# Binder replacements against a DUF5753 protein

The target is a DUF5753 domain-containing protein from Actinomycetes; the sequence shown may be just one domain of it. Its site combines nonpolar side chains, exposed backbone and several arginines, spread over helices, strands and loops. The binder is a helical miniprotein of 63 residues.

All structures and binding outcomes here are computed predictions, not assay results.

Target sequence: MTSHHSKRAAPIYERTRRFRFYCPSLLPGIVQTESHTDTILRAIMRRRAIPDDIDEAVAVRMQRQRYLRGDRRYSIIVEESALRCGIGSADVWSGQLGHLLRVSTLPSVSLGVIPFGVGREAAWPVESFYMFDDAEVNVELVAGYLTVTQPREIGLYAQAFSELAALAVFGARARNLISEAVEATAMGDGEQT

Starting binder: MRKLTKTEKKRKLKIMEKAADYAKDFKEQLTDDQLVEMMKVFVEDFGYEYDDADKEKMRELLK

This is the structural model for those sequences.
């Protein structure tokens, strides 16, 4: 999955102009630091006992991030819990959150955070999904990876994304939640490592 | 343009307020017209149409 997705992801990132990502658990790869990506891939390798070329896999993912700048636009919604997952050392995680703050200042990126405590009757987390224009949606599953191309089904994901966005905060309020997560990492270091 | 229900109008206003929150980060880099265009694109990404009354409201929200 990881290797196949990496090969496939480069062509789709080249042709896509509007990205809509909902990431309730982990930050999307396009905004991950090299250190955070390395930590995640090594954790997966340990859990799955998969033979690795982790350095190569990290390098491929970092190359993909060249598409973050320029004339492409990213709309990203994360849950506040994704800011609190704390994968890696306190330094790695704090660096990741700092990078997220910097990315949020790009005119090509709108970053929404759904805060703890908002009412969820309108929309709750079901799955991570990645929309590429109106052409394709990728969905991460425990057992695999779903590629959705039927227009009606893509429309359901577009509706879900709109509903989730209505619960999110953006701009200064989103940055405040990220900064609170940074502060919590510094104070609760022994609890997360 | 299809008429929006009262509930849909309230949701659209909330999305426009979120668009302003997003766009305010760029007030020192962009002109007012560029900020309004950024907000329009934001609102459209979340499934709402945009008209001239919305443009005036967006300018108010940027203040």
């Amino acid at each position: 999955m990881t290797s196949h997705h990496s090969k496939r992801a480069a062509p789709i990132y080249e042709r896509t102009r509007r990205f809509r990502f909902y990431c309730p658990s982990l930050l999307p790869g396009i905004v991950q630091t090299e250190s955070h990506t390395d930590t995640i891939l090594r954790a997966i390798m340990r859990r799955r006992a998969i033979p690795d070329d982790i350095d190569e896999a990290v390098a491929v993912r970092m190359q993909r991030q060249r598409y973050l700048r320029g004339d492409r636009r990213y709309s990203i919604i994360v849950e506040e819990s994704a800011l609190r997952c704390g994968i890696g050392s306190a330094d790695v995680w704090s660096g990741q959150l700092g990078h997220l703050l910097r990315v949020s200042t790009l005119p090509s990126v709108s970053l929404g955070v759904i805060p703890f405590g908002v009412g969820r009757e309108a929309a709750w987390p079901v799955e991570s999904f990645y929309m590429f224009d109106d052409a394709e949606v990728n969905v991460e599953l425990v057992a695999g990876y779903l590629t959705v191309t039927q227009p009606r089904e893509i429309g359901l994901y577009a509706q879900a994304f709109s509903e989730l966005a209505a619960l999110a905060v953006f701009g200064a309020r989103a940055r405040n939640l990220i900064s609170e997560a940074v502060e919590a990492t510094a104070m609760g270091d022994g609890e997360q490592t | 343009m299809r008429k929006l229900t009262k509930t849909e109008k309230k949701r659209k206003l909330k999305i426009m307020e979120k668009a302003a929150d997003y766009a305010k980060d760029f007030k020192e880099q962009l002109t007012d017209d560029q900020l309004v265009e950024m907000m329009k694109v934001f609102v459209e990404d979340f499934g709402y149409e945009y008209d001239d009354a919305d443009k005036e409201k967006m300018r108010e929200l940027l203040k």

Each mutant is compared with the parent, the best design up to that point. Replacements always refer to the binder.

## Helices 1 and 2

Q: Would the p.Phe26Glu, p.Met38Leu mutant bind more weakly than the parent, or more strongly?

A: More weakly, by prediction, so the parent stays. Binder Phe26, in helix 1, rests against target Thr105, Leu106 and Pro107, and binder Met38, in helix 2, meets the same proline. The mutant cannot be placed reliably on the target. A carboxylate probably suits this largely nonpolar patch poorly, but neither replacement is tested alone.

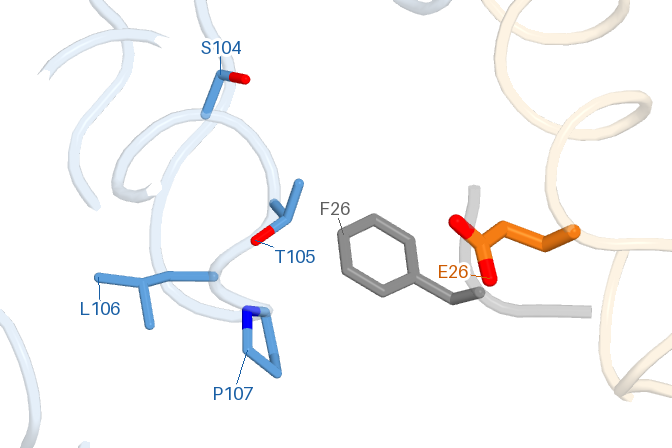
Close-up of p.Phe26Glu, with the old side chain gray, the new one orange, and target Ser104, Thr105, Leu106 and Pro107 blue. In every panel, a dashed line is a polar contact in that particular model; the text counts only contacts that most of the models share.

Q: Would you keep p.Asp21Glu or drop it?

A: Either way; predicted binding is about the same, and the parent stays. Binder Asp21 forms a salt bridge with target Arg173. The longer glutamate preserves it, while also touching target Phe170 and hydrogen-bonding to its backbone. These additions bring no clear benefit, perhaps because ordering a more flexible side chain has a cost.

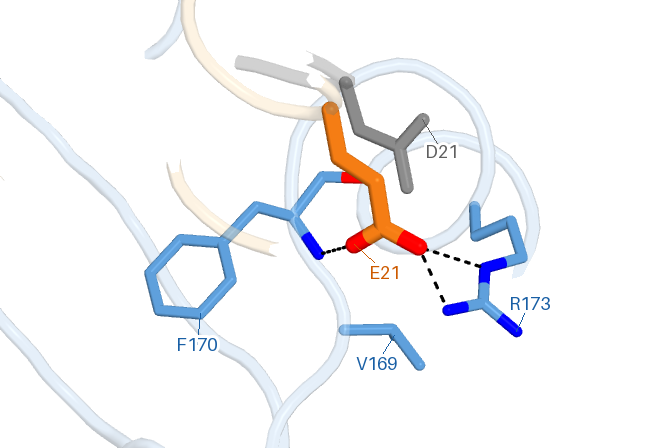
The p.Asp21Glu replacement beside target Val169, Phe170 and Arg173.

Q: What is the expected effect of p.Asp25Asn on binding?

A: It is expected to diminish binding and is set aside. Binder Asp25, in helix 1, pairs with target Arg175. Asparagine is similar in shape but uncharged, and this mutant has no dependable bound model. Lost attraction might contribute, though that would not make charge essential here.

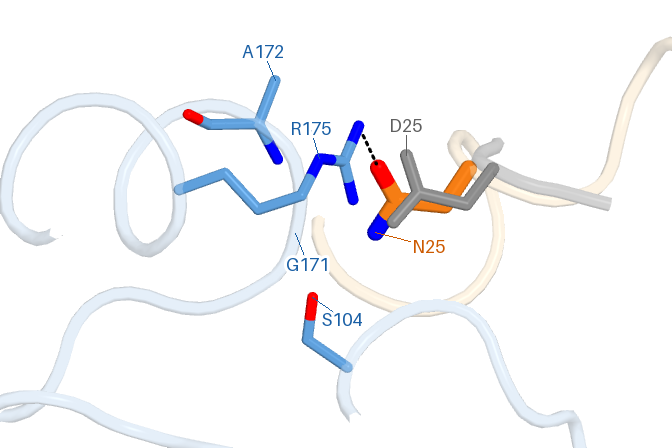
The p.Asp25Asn replacement beside target Gly171, Ala172 and Arg175.

Q: Would p.Lys18Arg with p.Asp21Tyr weaken binding or strengthen it?

A: Weaken it, the prediction says; neither is retained. Binder Lys18 hydrogen-bonds to the backbone of target Ala166 and Ala168 and lies against Ala166 and Phe170. Arginine has a bulkier tip, while tyrosine at binder position 21 cannot form the salt bridge to target Arg173. Either could be responsible, and the mutant's placement is too uncertain to reveal its contacts.

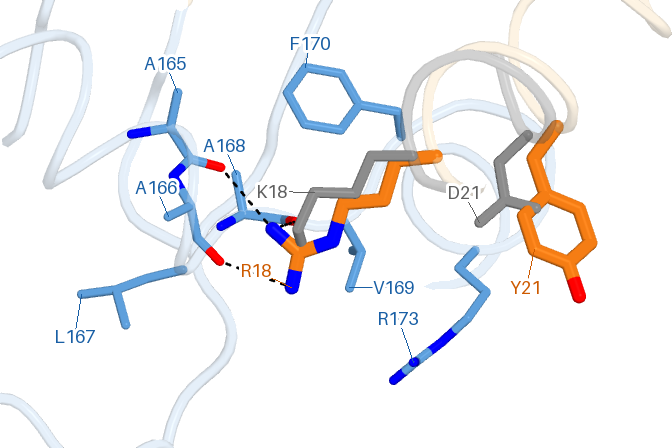
The p.Lys18Arg and p.Asp21Tyr replacements beside target Ala166, Ala168, Phe170 and Arg173.

Q: Would you keep p.Tyr22Trp or drop it?

A: Keep it; predicted binding improves, making this the parent. Binder Tyr22 lies against target Val109 and Ser110 and hydrogen-bonds to the backbone of Pro107 and Val109. Tryptophan retains all but the bond to Pro107. Its larger ring may cover this surface better, although it gains no new partner.

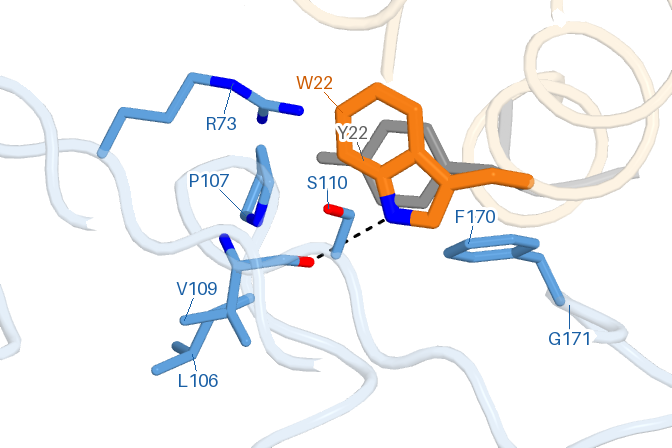
The p.Tyr22Trp replacement beside target Pro107, Val109, Ser110 and Phe170.

Q: Briefly, what should p.Asp21Leu do to binding?

A: It is expected to reduce binding, so aspartate stays. In this parent, binder Asp21 only grazes target Phe170 and Gly171. Leucine finds no lasting contact; binder Trp22 also loses its packing against target Val109, while binder Phe46 gains target Ser75. A nonpolar side chain may be poorly suited to this spot near target Arg173.

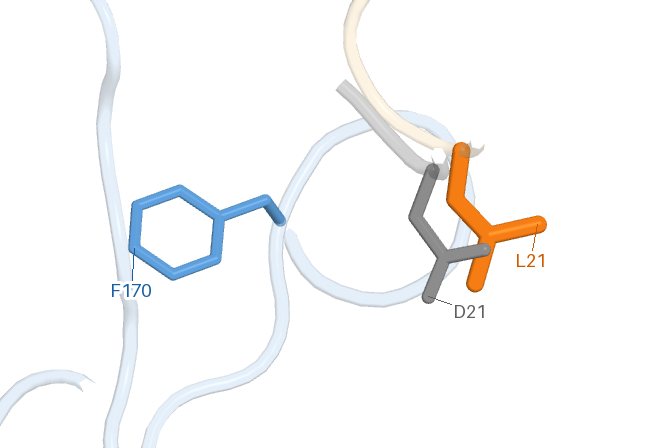
The p.Asp21Leu replacement beside target Phe170.

Q: Would the p.Asp25Pro mutant bind more weakly or more strongly?

A: Probably neither; the predictions are roughly equal, and the parent stays. Proline trades the salt bridge with target Arg175 for packing against that residue. The charge therefore seems dispensable in this parent. Packing may compensate in a way that asparagine, tried in an earlier parent, does not.

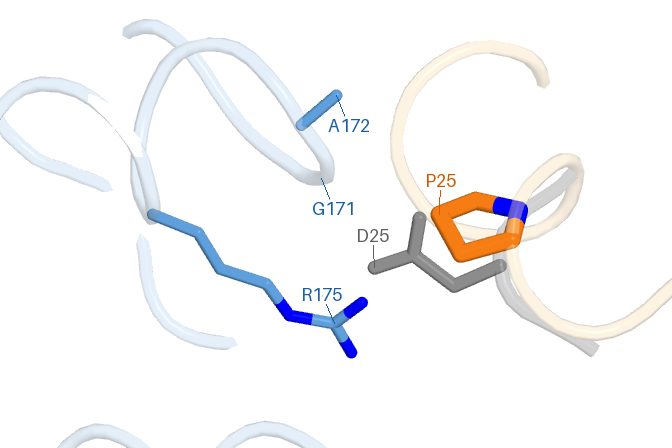
The p.Asp25Pro replacement beside target Gly171, Ala172 and Arg175.

## The loop and helices 1 and 3

Q: Would you keep p.Leu30Tyr or drop it?

A: Keep it; modelled binding improves, and the mutant becomes the parent. Binder Leu30, in the loop after helix 1, has no persistent target contact. Tyrosine reaches target Pro107, which binder Met38 now leaves. Aromatic rings stack well on proline, a plausible source of the gain.

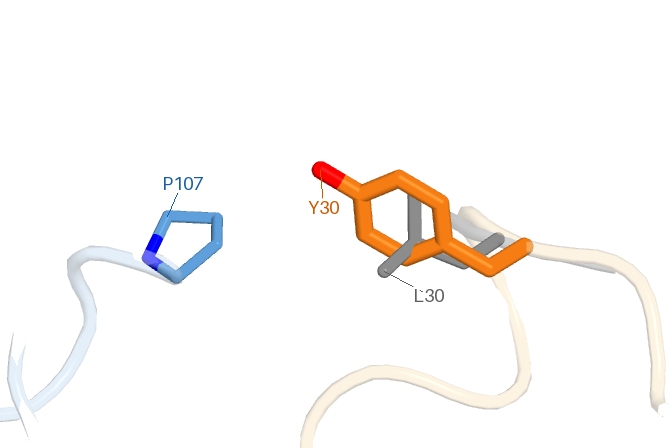
The p.Leu30Tyr replacement beside target Pro107.

Q: What effect is expected from p.Lys18His with p.Tyr30Met?

A: Binding is expected to fall sharply, and both are discarded. Like the lysine, binder His18 bonds to target backbone and touches Ala166 and Phe170; at target Ala165, a hydrogen bond replaces packing. Binder Met30 still meets target Pro107, joined by binder Met38, and binder Lys14 gains target Ala166. These contacts neither explain so large a loss nor single out one replacement.

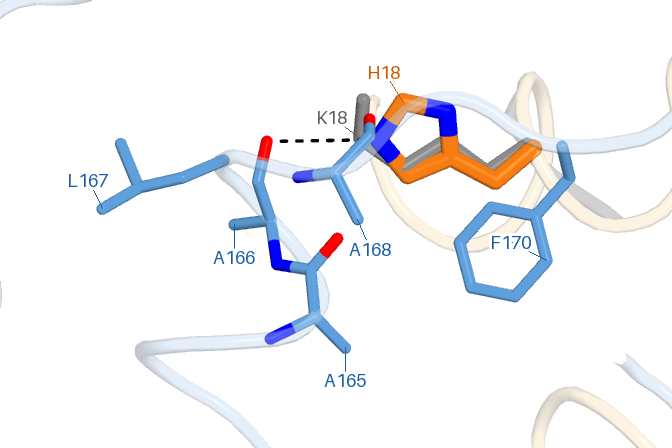
The p.Lys18His replacement beside target Ala165, Ala166, Ala168 and Phe170.

Q: Would p.Lys55Val make binding weaker or stronger?

A: Stronger, as computed, so valine is carried forward. Neither side chain at this helix 3 position contacts the target steadily, and binder Asp45 loses its hydrogen bond to target Ser75. The contacts leave the gain unexplained; an effect on the binder's own fold is possible.

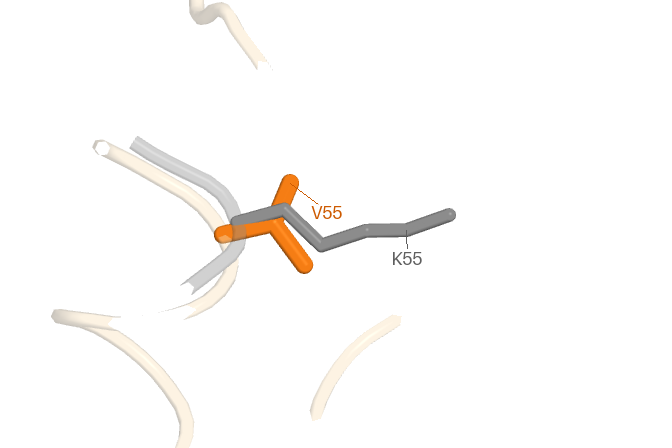
The p.Lys55Val replacement, with no target residue near enough to draw.

## Helices 1 and 2 against the target's strands and helices

Q: Would you keep the p.Asp21Glu, p.Phe46Tyr mutant or drop it?

A: Keep it; predicted binding improves, and both replacements enter the parent. Where aspartate only brushes the target, binder Glu21 pairs with target Arg173, touches Phe170 and bonds to its backbone. Binder Tyr46 preserves the ring's contacts with target Ser75, Ile77, Phe161, Ala165 and Phe170, adding packing and a hydrogen bond to Ser110. Among other shifts, binder Lys18 now lies near the like-charged target Arg173. Glutamate's earlier neutral result hints that tyrosine matters, but the parent differs, so the credit remains unassigned.

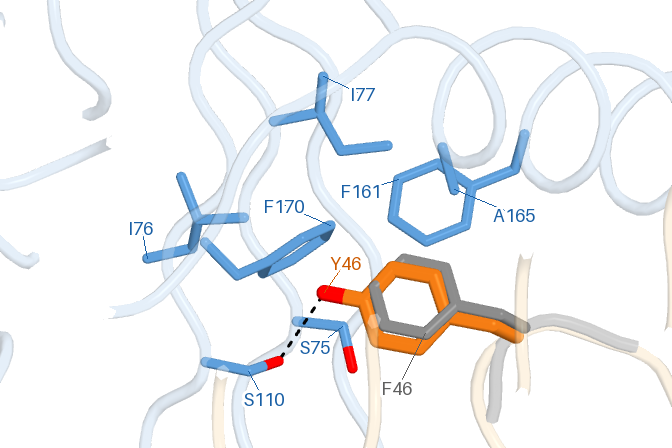
The p.Phe46Tyr replacement beside target Ser75, Ile77, Ser110, Phe161, Ala165 and Phe170.

Q: In short, how is p.Lys18Thr expected to affect binding?

A: It is expected to lessen binding, so lysine stays. Threonine still touches target Phe170 but loses the packing on Ala165 and Ala166 and the backbone bonds to Ala166 and Ala168. It is probably too short, although the losing arginine and histidine pairs caution that reach alone may not suffice.

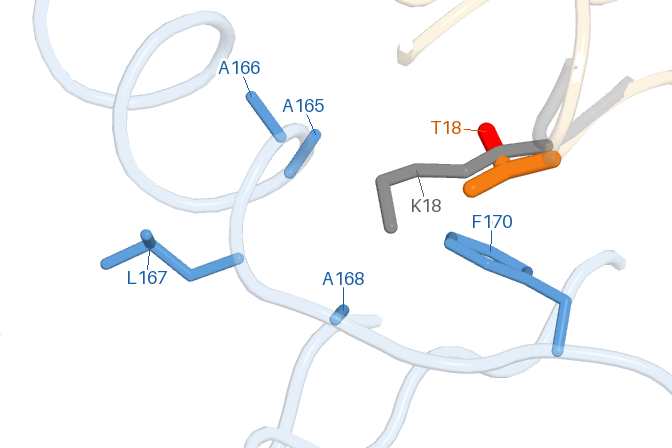
The p.Lys18Thr replacement beside target Ala165, Ala166, Ala168 and Phe170.

Q: Would the p.Arg11Gly, p.Ile15Val mutant bind more weakly or more strongly?

A: More weakly, as modelled; the parent stands. In helix 1, binder Arg11 lies along target Ser162, Glu163 and Ala166, and binder Ile15 covers target Ala165 and Ala166. Glycine holds no stable contact, and valine merely skims target Ser162. Reduced coverage probably explains the loss, with each replacement's share unknown.

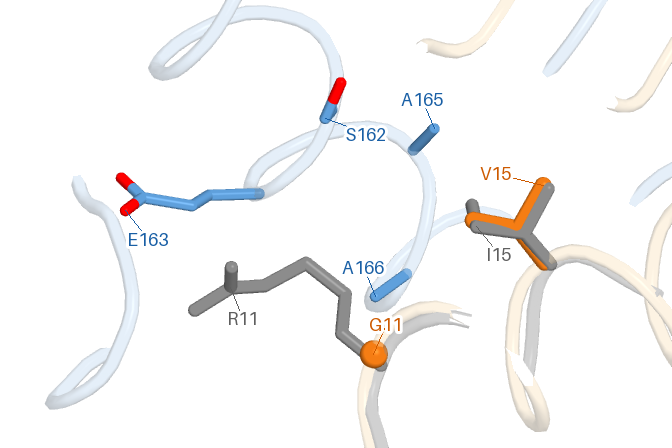
The p.Arg11Gly and p.Ile15Val replacements beside target Ser162, Glu163, Ala165 and Ala166.

Q: Would you keep p.Asp45Ile or drop it?

A: Drop it; predicted binding suffers. Binder Asp45, in helix 2, forms salt bridges with target Arg18 and Arg73. Isoleucine touches both, plus target Arg20, where it adds a backbone hydrogen bond, but it cannot balance their charge. A new salt bridge from binder Glu44 to target Arg18 apparently fails to compensate.

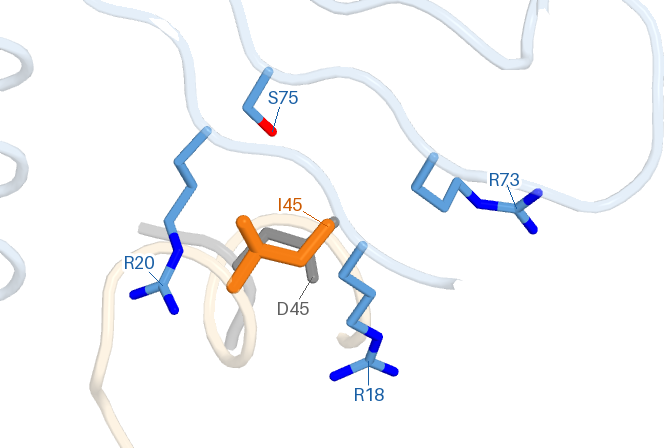
The p.Asp45Ile replacement beside target Arg18, Arg20, Arg73 and Ser75.

Q: What is the expected effect of p.Trp22Ile with p.Tyr30Asn?

A: They are expected to diminish binding greatly, and neither is kept. Binder Trp22 covers target Pro107, Val109 and Ser110 and bonds to the Val109 backbone, whereas isoleucine touches only target Phe170. Binder Asn30 loses tyrosine's hold on target Pro107, and binder Glu21, Asp25 and Phe26 also shed packing. Removing both rings probably loosens this region, though their effects cannot be separated.

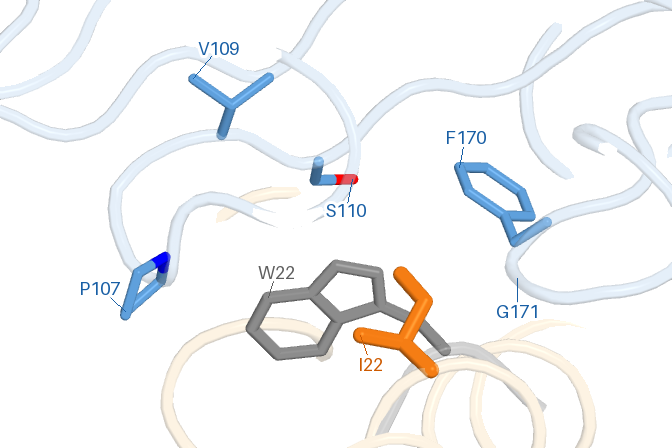
The p.Trp22Ile replacement beside target Pro107, Val109, Ser110 and Phe170.

## The whole interface

The best design in this series carries p.Asp21Glu, p.Tyr22Trp, p.Leu30Tyr, p.Phe46Tyr and p.Lys55Val. Its predicted binding is far better than the starting binder's, and its interface is modelled with confidence.

Final binder: MRKLTKTEKKRKLKIMEKAAEWAKDFKEQYTDDQLVEMMKVFVEDYGYEYDDADVEKMRELLK

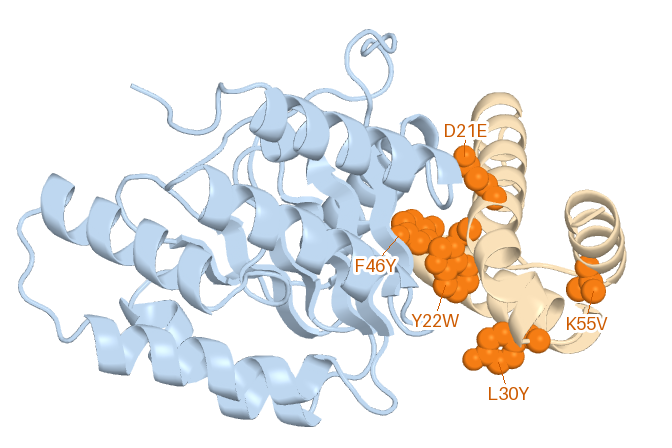
The final complex, with the target pale blue, the binder pale orange and side chains that differ from the start as orange spheres.

The predictions favor aromatic binder residues around target Pro107: Trp22, Tyr30 and, less certainly, Phe26. They favor Tyr46 beside target Phe161 and Ser110, together with Glu21 facing target Arg173, and an acid at binder position 45 facing target Arg18 and Arg73. Binder Lys18 is preferred for reaching exposed backbone, with Arg11 and Ile15 covering the adjacent target helix. Binder position 25 accepts aspartate or proline, and Val55 is favored for unclear reasons.

The binder replacements to avoid, by prediction, are leucine at 21, isoleucine at 45, threonine at 18 and asparagine at 25. The largest predicted losses come from removing the ring at 30 while also replacing Lys18 or Trp22.